Designing an antibody Fv against a Bacteroidota helicase-associated domain-containing protein

This site poses a problem of mixed chemistry. Its helical part sets acidic and basic side chains among hydrophobic ones, while its loop region runs from aromatic and aliphatic residues into a strongly basic tail. A binder has to cover the nonpolar surface without leaving the neighboring charges and backbone groups short of partners. All structures and outcomes described here were computed, so they are plausible predictions that no experiment has checked.

The target sequence was: MTQYKIDKLELLGIDWSIYVRPGWEKQYEELVRFKKKNGHCRVPQKFKENKSLANWVSIQRRDKYKLSEEQIEKLNAVGFIWKVLKR

The starting Fv was: VH: EVQLLESGGGVVQPGGSLRLSCAASGFTSRFYEMNWVRQAPGRGLEWVSAILMNPTQTYYADSVKGRFTISRDNSKNTLYLQMNSLRAEDTAVYYCAKNDYDKDGSSSGDAMAYWGQGTLVTVSS VL: DIVMTQSPLSLPVTPGEPASISCRSSQSLLDDDGKIRLDWYLQKPGQSPQLLIYLASNRASGVPDRFSGSGSGTDFTLKISRVEAEDVGVYYCMQSLYAPMTFGQGTRLEIK

This is the structural model for those sequences.
Amino acid sequence: MTQYKIDKLELLGIDWSIYVRPGWEKQYEELVRFKKKNGHCRVPQKFKENKSLANWVSIQRRDKYKLSEEQIEKLNAVGFIWKVLKR
Amino acid sequence: EVQLLESGGGVVQPGGSLRLSCAASGFTSRFYEMNWVRQAPGRGLEWVSAILMNPTQTYYADSVKGRFTISRDNSKNTLYLQMNSLRAEDTAVYYCAKNDYDKDGSSSGDAMAYWGQGTLVTVSS
Amino acid sequence: DIVMTQSPLSLPVTPGEPASISCRSSQSLLDDDGKIRLDWYLQKPGQSPQLLIYLASNRASGVPDRFSGSGSGTDFTLKISRVEAEDVGVYYCMQSLYAPMTFGQGTRLEIK
């Protein structure tokens, strides 16, 4: 268990008496649907059909040090793109 | 403590091949973006290649695309650069570099915070 | 490719004086997330490069506060408020927004 995962669980453990909806898992499912429809995980930055997904993808790249090993493995399994260099 | 140790440099004829290695210690390399950067004698720095947290996601400088292949062996915590069809202009010291994370939550994936000592590749007929 | 142009290419400085190094990119380095994808590296004589500044203005770990970075768009500056003998070396700016990632030509800082 990484220090990032330990720190995340401690924060959530403060509120374990309150059910926290798995927002990350919901957005991951949206990414899987995008992949199934499009054959890739290159979500457009201004994705009008699902602006929430586009924003979530950007946040995962920005905040990747906060991701657990399990989250990284799930993102890799779907082909999540860790860096988008411009041409 | 983070350490990167390059090896595999040497003298090779044009058209030849070499495989460079970068042995990583003090961190788990599969969780970080890793780079190769080269410096021809008396010249400036040139970025060569990067491999991301997903090892199938790789980038190359145009000058090496199709000839060089970056890869990583997670079981050995080692980064590789397979260099084929070598040319005189590939003569350089090759550095391995590790990106780091910004503590304030911004990605430091583009910033190479740790560097090896380099290994010399000489392409000479 | 994005061209990174540094000036001056040679910078002799008296110890204790300030120094300023300019870096200009051929295109804006402002990313869509608001970050400026411009870094500075120092290569001291006989050493590997070391990171000084990332994202235009953030000092890397262990870098003295006499070093500062600034700029936006296409124009960037590295400043050293009081040059010390240990600051001798070649300074490179680098953009990491466009493929391929590219360095400036380098600025050689020397004590005169």
């Amino acid at each position: 268990m990484t220090q990032y995962k330990i720190d995340k669980l401690e924060l959530l453990g403060i509120d374990w008496s309150i059910y926290v909806r798995p927002g990350w898992e919901k957005q991951y499912e949206e990414l899987v649907r995008f992949k199934k429809k499009n054959g890739h995980c290159r979500v457009p930055q201004k994705f009008k059909e699902n602006k929430s997904l586009a924003n979530w993808v950007s946040i995962q790249r920005r905040d990747k040090y906060k991701l657990s090993e399990e989250q990284i493995e799930k993102l890799n399994a779907v082909g999540f793109i860790w860096k988008v260099l411009k041409r | 403590e983070v350490q990167l140790l390059e090896s595999g440099g040497g003298v090779v004829q044009p058209g030849g091949s070499l495989r460079l290695s970068c042995a990583a210690s003090g961190f788990t390399s599969r969780f970080y973006e890793m780079n190769w950067v080269r410096q021809a004698p008396g010249r400036g720095l040139e970025w060569v290649s990067a491999i991301l947290m997903n090892p199938t996601q790789t980038y190359y400088a145009d000058s090496v695309k199709g000839r060089f292949t970056i890869s990583r062996d997670n079981s050995k915590n080692t980064l590789y650069l397979q260099m084929n069809s070598l040319r005189a202009e590939d003569t350089a010291v090759y550095y391995c570099a590790k990106n780091d994370y910004d503590k304030d939550g911004s990605s430091s994936g583009d910033a190479m915070a740790y560097w090896g000592q380099g290994t010399l590749v000489t392409v000479s007929s | 490719d994005i061209v990174m142009t540094q000036s001056p290419l040679s910078l002799p400085v008296t110890p204790g004086e300030p120094a300023s190094i300019s870096c200009r990119s051929s295109q804006s380095l402002l990313d869509d997330d608001g970050k400026i994808r411009l870094d500075w590296y120092l290569q001291k004589p006989g050493q590997s490069p070391q990171l000084l500044i990332y994202l235009a203005s953030n000092r890397a770990s262990g870098v003295p506060d006499r070093f500062s970075g600034s700029g936006s768009g296409t124009d960037f500056t590295l400043k050293i408020s009081r040059v010390e003998a240990e600051d001798v070396g070649v300074y490179y700016c680098m953009q990491s927004l466009y493929a391929p990632m590219t360095f400036g030509q380098g600025t050689r800082l020397e004590i005169k």

Residues are numbered sequentially along each chain. Binder residues carry a VH or VL label, and all others belong to the target. In the starting model, VH CDR-H1 faced the helix bearing E69, I72 and E73, CDR-H2 reached from that helix to W82 and K83, and VL CDR-L3 ran alongside L85 to R87. Each candidate was built on, and compared with, the best design up to that point, called the baseline.

The first candidate, VH L52W in CDR-H2, was strongly disfavored by the calculation. Leucine had rested against W82 and K83. Tryptophan touched K83 and L85 and hydrogen bonded to the K83 backbone, but it left W82, and the salt bridge from VH E33 to K83 disappeared. The indole was probably too bulky to preserve the arrangement around that lysine.

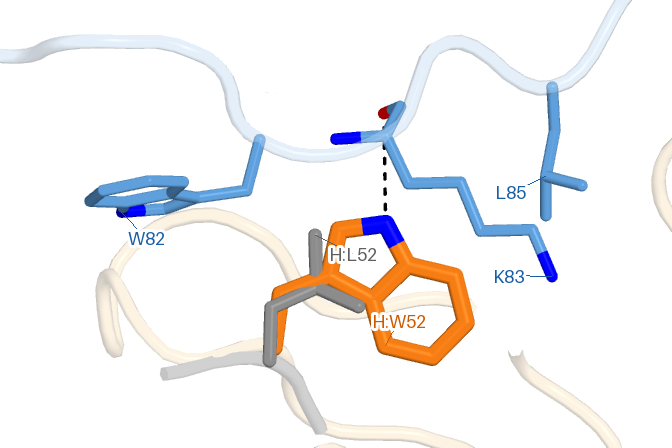
VH L52W beside target W82, K83 and L85, with the old side chain in gray, the new one in orange and target residues in blue. In every panel, a dashed line is a polar contact in that particular model; only those that persist from model to model count as bonds in the text.

VL M101L, in CDR-L3, gave a poorer predicted binder. Methionine had only grazed K83 and L85, whereas leucine settled against L85. The closer contact did not explain the result, and methionine stayed.

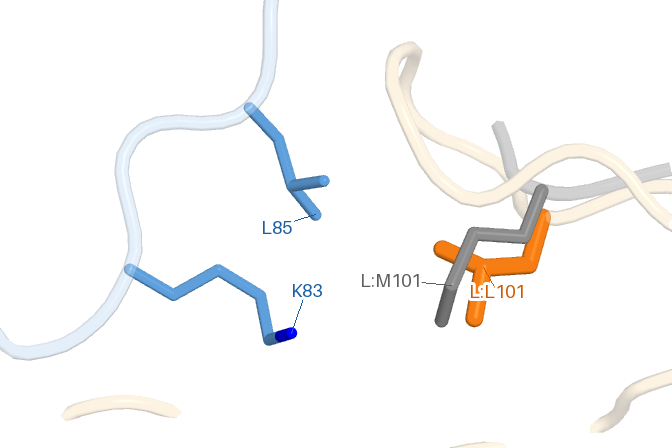
VL M101L with target K83 and L85.

VH F31L and VL Y98L, made together, were predicted to be very harmful. The phenylalanine had covered E69 and I72, and the tyrosine had lain along K86 and R87. With both rings gone, the model could not place the Fv reliably. Aromatic faces suit the long side chains of lysine and arginine, which may have mattered, but the loss could not be assigned to either replacement.

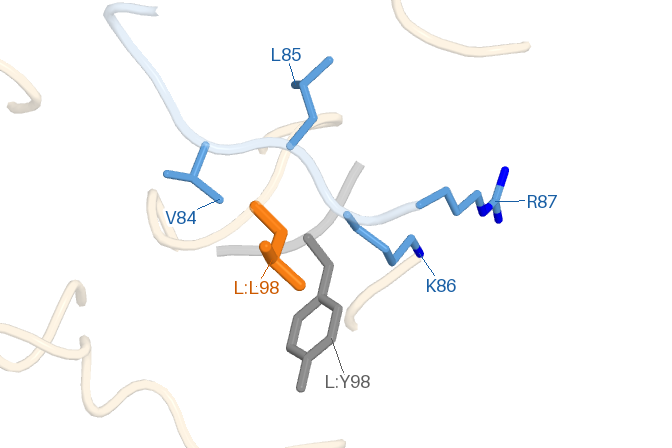
VL Y98L near target V84, L85, K86 and R87.

The CDR-L1 replacement VL D32I was predicted to weaken binding greatly. Aspartate had touched Q45 and formed a salt bridge with K86, while the isoleucine candidate yielded no dependable complex to inspect. A hydrophobic branch in place of a carboxylate was likely a poor match for such polar surroundings.

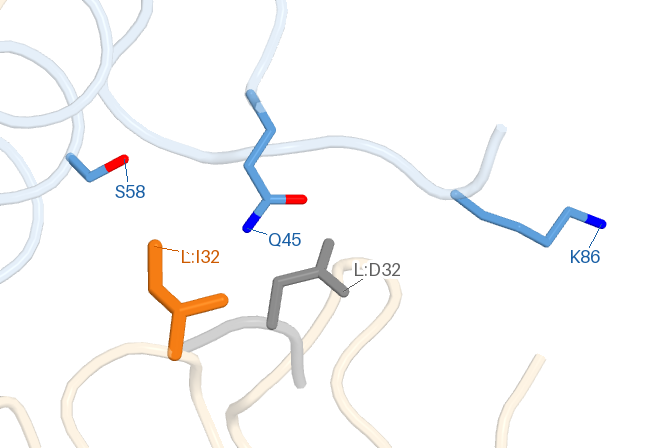
VL D32I with target Q45, S58 and K86.

The calculation disfavored VH M53W in CDR-H2. Tryptophan met the same residues as methionine, namely K64, I72 and W82, but its neighbors rearranged. VH F31 moved from E69 toward K64 and Y65, VH N54 traded its nonpolar contact with N76 for a hydrogen bond, and VH R30 lost its salt bridge to E73. Making room for the indole seemed to disturb the fit against the helix.

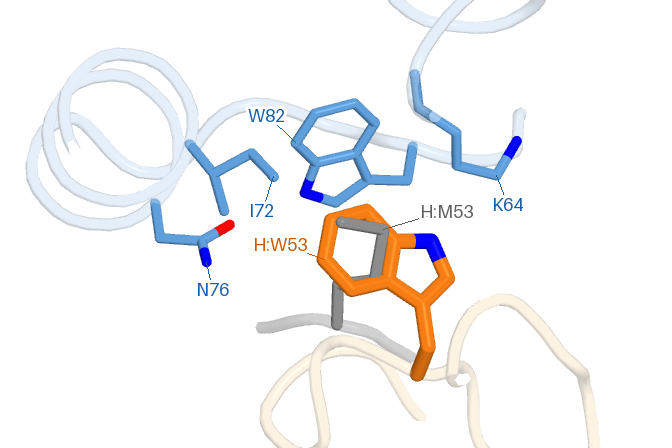
VH M53W among target K64, I72, N76 and W82.

VL S96V, in CDR-L3, produced a better predicted binder and became the baseline. Serine and valine alike had only marginal contact with L85, so the interface offered no explanation. Valine prefers an extended backbone and might have steadied the loop, though that was conjecture.

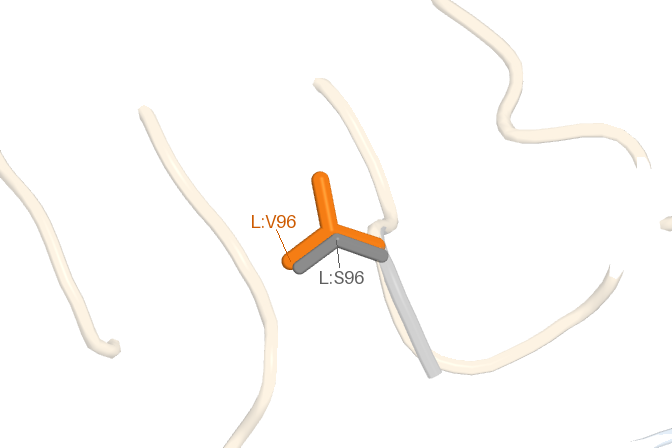
VL S96V, with no target residue close enough to be drawn.

VH F31H, in CDR-H1, was predicted to strengthen binding. Phenylalanine had offered E69 and I72 only a nonpolar ring, whereas histidine kept the contact with I72 and hydrogen bonded to E69. VH R30 also came against E69, and VH D110 paired with K83, while VH E33 lost its nonpolar contact with that lysine. A ring able to donate a hydrogen bond plausibly suited this boundary between hydrophobic and acidic surface. The replacement joined VL V96 in the baseline.

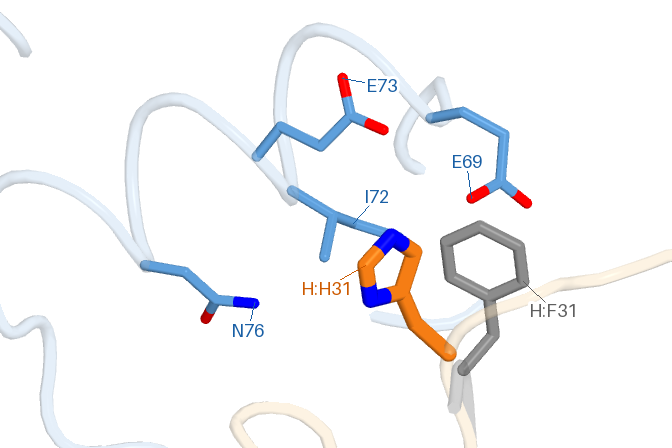
VH F31H facing target E69, I72, E73 and N76.

The pair VH N99V and VL L97M was predicted to be harmful. In CDR-H3, asparagine had brushed Y65 and K83, and valine made no persistent target contact. In CDR-L3, methionine reproduced leucine's contact with K86 and the backbone hydrogen bond to it. VH R30 meanwhile switched its salt bridge from E73 to E69. These modest shifts did not reveal which replacement was responsible, and neither was kept.

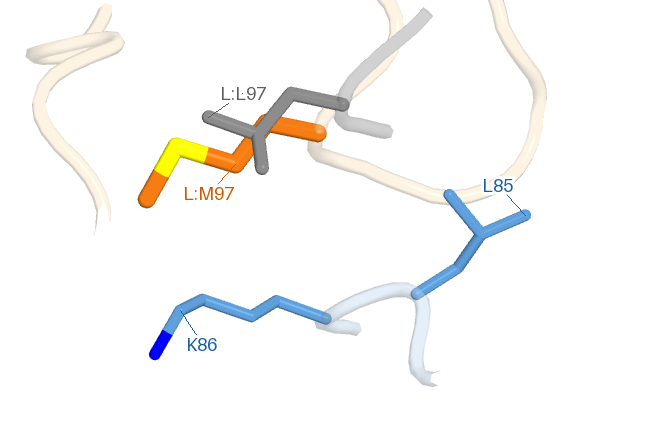
VL L97M alongside target L85 and K86.

VH Y59D, in CDR-H2, was predicted to be harmless but brought no gain, so the baseline stood. Tyrosine had hydrogen bonded to the K83 backbone and leaned on L85, while aspartate barely reached L85. VH R30 again turned from E73 to E69, and VH D110 released K83 as VH E33 closed against it. Either the tyrosine's contacts were worth less than they appeared, or a negative charge near the basic tail made up for them.

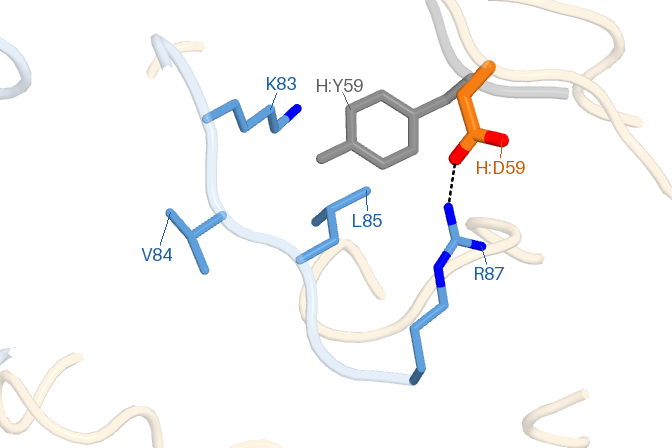
VH Y59D near target K83, V84, L85 and R87.

Combining the reversion VH H31F with VL D32S made a poorer predicted binder. Phenylalanine touched E69 and I72 but lacked histidine's hydrogen bond. Serine hydrogen bonded to Q45 and gave up the salt bridge to K86. Elsewhere, VH D110 lost K83 and VL M101 lost L85, although VH R30 gained a salt bridge to E69. The reversion undid an earlier gain, so the separate effect of serine remained unknown.

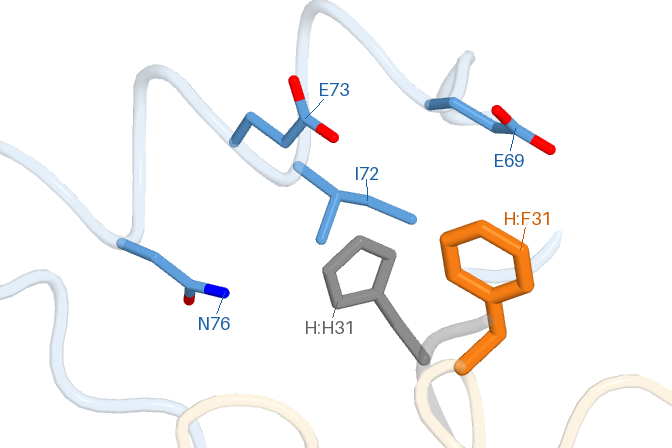
VH H31F facing target E69, I72, E73 and N76.

VH Y59W with VL L97M was disfavored by the calculation. Tryptophan kept the contact with L85 but lost the hydrogen bond to the K83 backbone, methionine again behaved like leucine at K86, and VH R30 slipped off E69. Since VH Y59D had lost the same hydrogen bond at no net cost, that bond alone was an unconvincing explanation. VL L97M had now appeared in both this pair and an earlier disfavored one, but it was never tested alone.

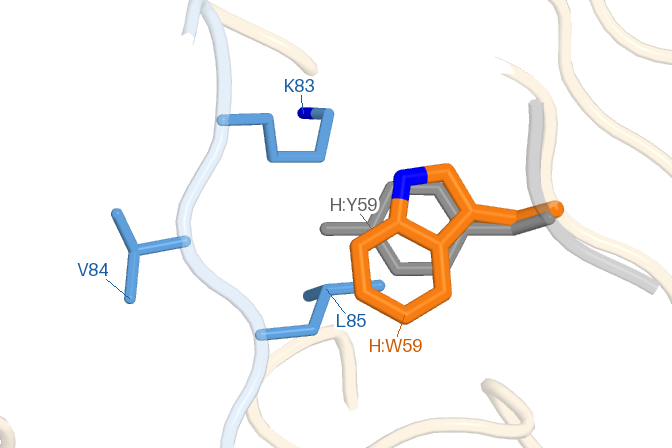
VH Y59W with target K83, V84 and L85.

Together, VH M53F and VL R37Y were predicted to be helpful, and both entered the baseline. Phenylalanine retained methionine's contacts with K64, I72 and W82, along with a backbone hydrogen bond to N76, and added Y65. At VL position 37 in CDR-L1, neither arginine nor tyrosine made lasting contact with the target. The gain came even though VH D110 left K83 and VL D32 left both Q45 and K86. Fuller coverage of the hydrophobic patch was one possible cause, and removal of a positive charge from a binder facing a basic site was another. The pair did not separate them.

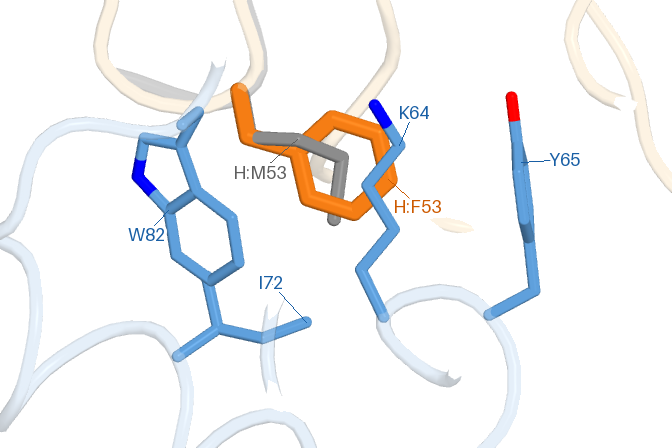
VH M53F among target K64, Y65, I72 and W82.

On this baseline, VL M101L left predicted binding essentially unchanged and was not adopted. Methionine now sat against L85, and leucine did the same. The replacement had been disfavored in the starting design, so its effect apparently depended on the surrounding structure.

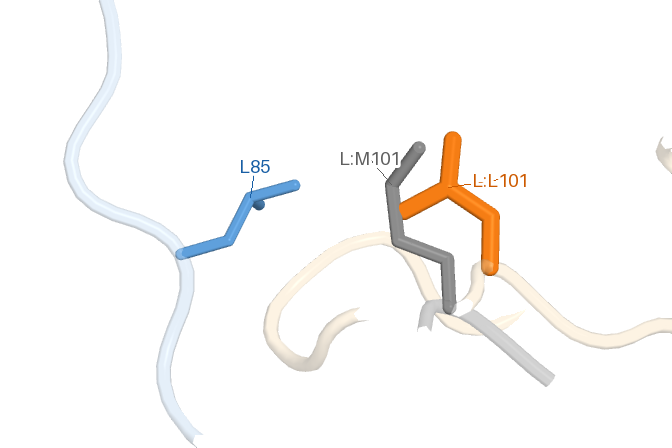
VL M101L next to target L85.

VH F53W gave a much poorer predicted binder. Tryptophan still touched K64, I72 and W82 but lost Y65 and the backbone hydrogen bond to N76. The salt bridge from VH E33 to K64 and the backbone hydrogen bond from VH R30 to E69 also broke, and VH D110 moved from Y65 to K83. As with VH M53W, the indole appeared to exceed the available space and displace its neighbors.

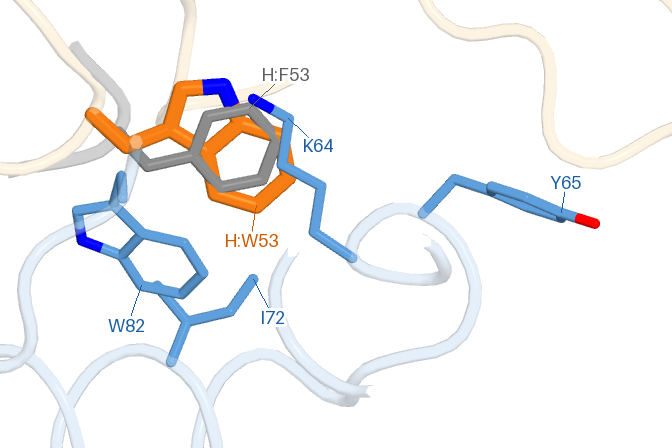
VH F53W among target K64, Y65, I72 and W82.

VH Q57N, in CDR-H2, was predicted to weaken binding severely. Glutamine had hydrogen bonded to the backbone of both F80 and W82, while asparagine reached only W82. The amide was the same, so the missing methylene probably left it too short to bridge them.

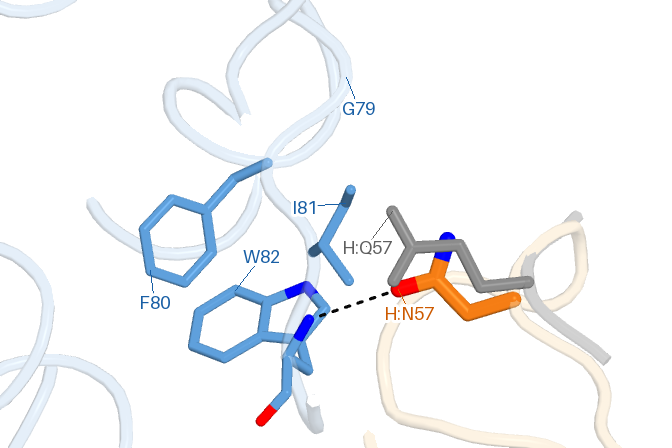
VH Q57N beside target G79, F80, I81 and W82.

The best design overall carried VH F31H, VH M53F, VL R37Y and VL S96V. It was a far better predicted binder than the starting Fv, and its interface was modelled with confidence.

The final Fv was: VH: EVQLLESGGGVVQPGGSLRLSCAASGFTSRHYEMNWVRQAPGRGLEWVSAILFNPTQTYYADSVKGRFTISRDNSKNTLYLQMNSLRAEDTAVYYCAKNDYDKDGSSSGDAMAYWGQGTLVTVSS VL: DIVMTQSPLSLPVTPGEPASISCRSSQSLLDDDGKIYLDWYLQKPGQSPQLLIYLASNRASGVPDRFSGSGSGTDFTLKISRVEAEDVGVYYCMQVLYAPMTFGQGTRLEIK

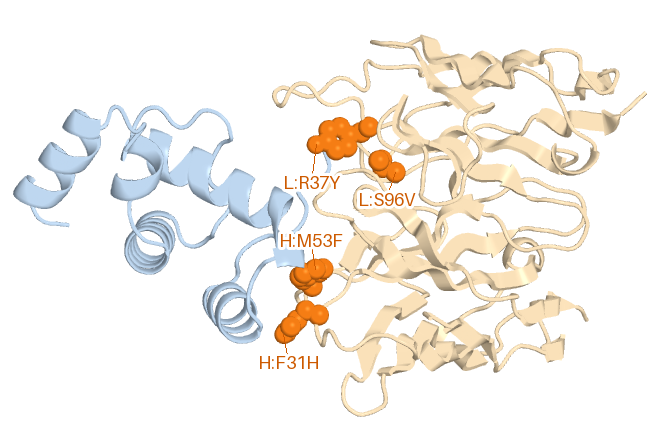
The final complex, with the target in pale blue, the binder in pale orange and side chains that differ from the start as orange spheres.

The predictions favored hydrophobic side chains of limited size at the center of this site. Phenylalanine at VH 53, introduced together with VL Y37, covered K64, Y65, I72 and W82, and leucine at VH 52 met W82 and K83. Tryptophan was disfavored at both positions. The polar edges called for precisely placed hydrogen bonds, from histidine at VH 31 to E69 and from glutamine, rather than the shorter asparagine, at VH 57 to the backbone of F80 and W82.

In the final model, VH R30 paired with E73, and carboxylates met the lysines: VH E33 at K64 and K83, VH D110 at K64, and VL D31 at K86. These pairings shifted between candidates, so charge complementarity looked more dependable than any single salt bridge. Isoleucine in place of aspartate at VL 32 was strongly disfavored. Along the tail, VL L97 and VL A99 hydrogen bonded to K86 backbone to backbone, and VL Y98 lay against K86 and R87, although its ring was never tested alone. Valine was favored over serine at VL 96 for reasons the contacts did not show, while VH 59 tolerated aspartate and VL 101 tolerated leucine in the final background. Overall, the predictions favored preserving the backbone hydrogen bonds, keeping acidic groups near the lysines and covering the patch around I72 and W82 without overfilling it.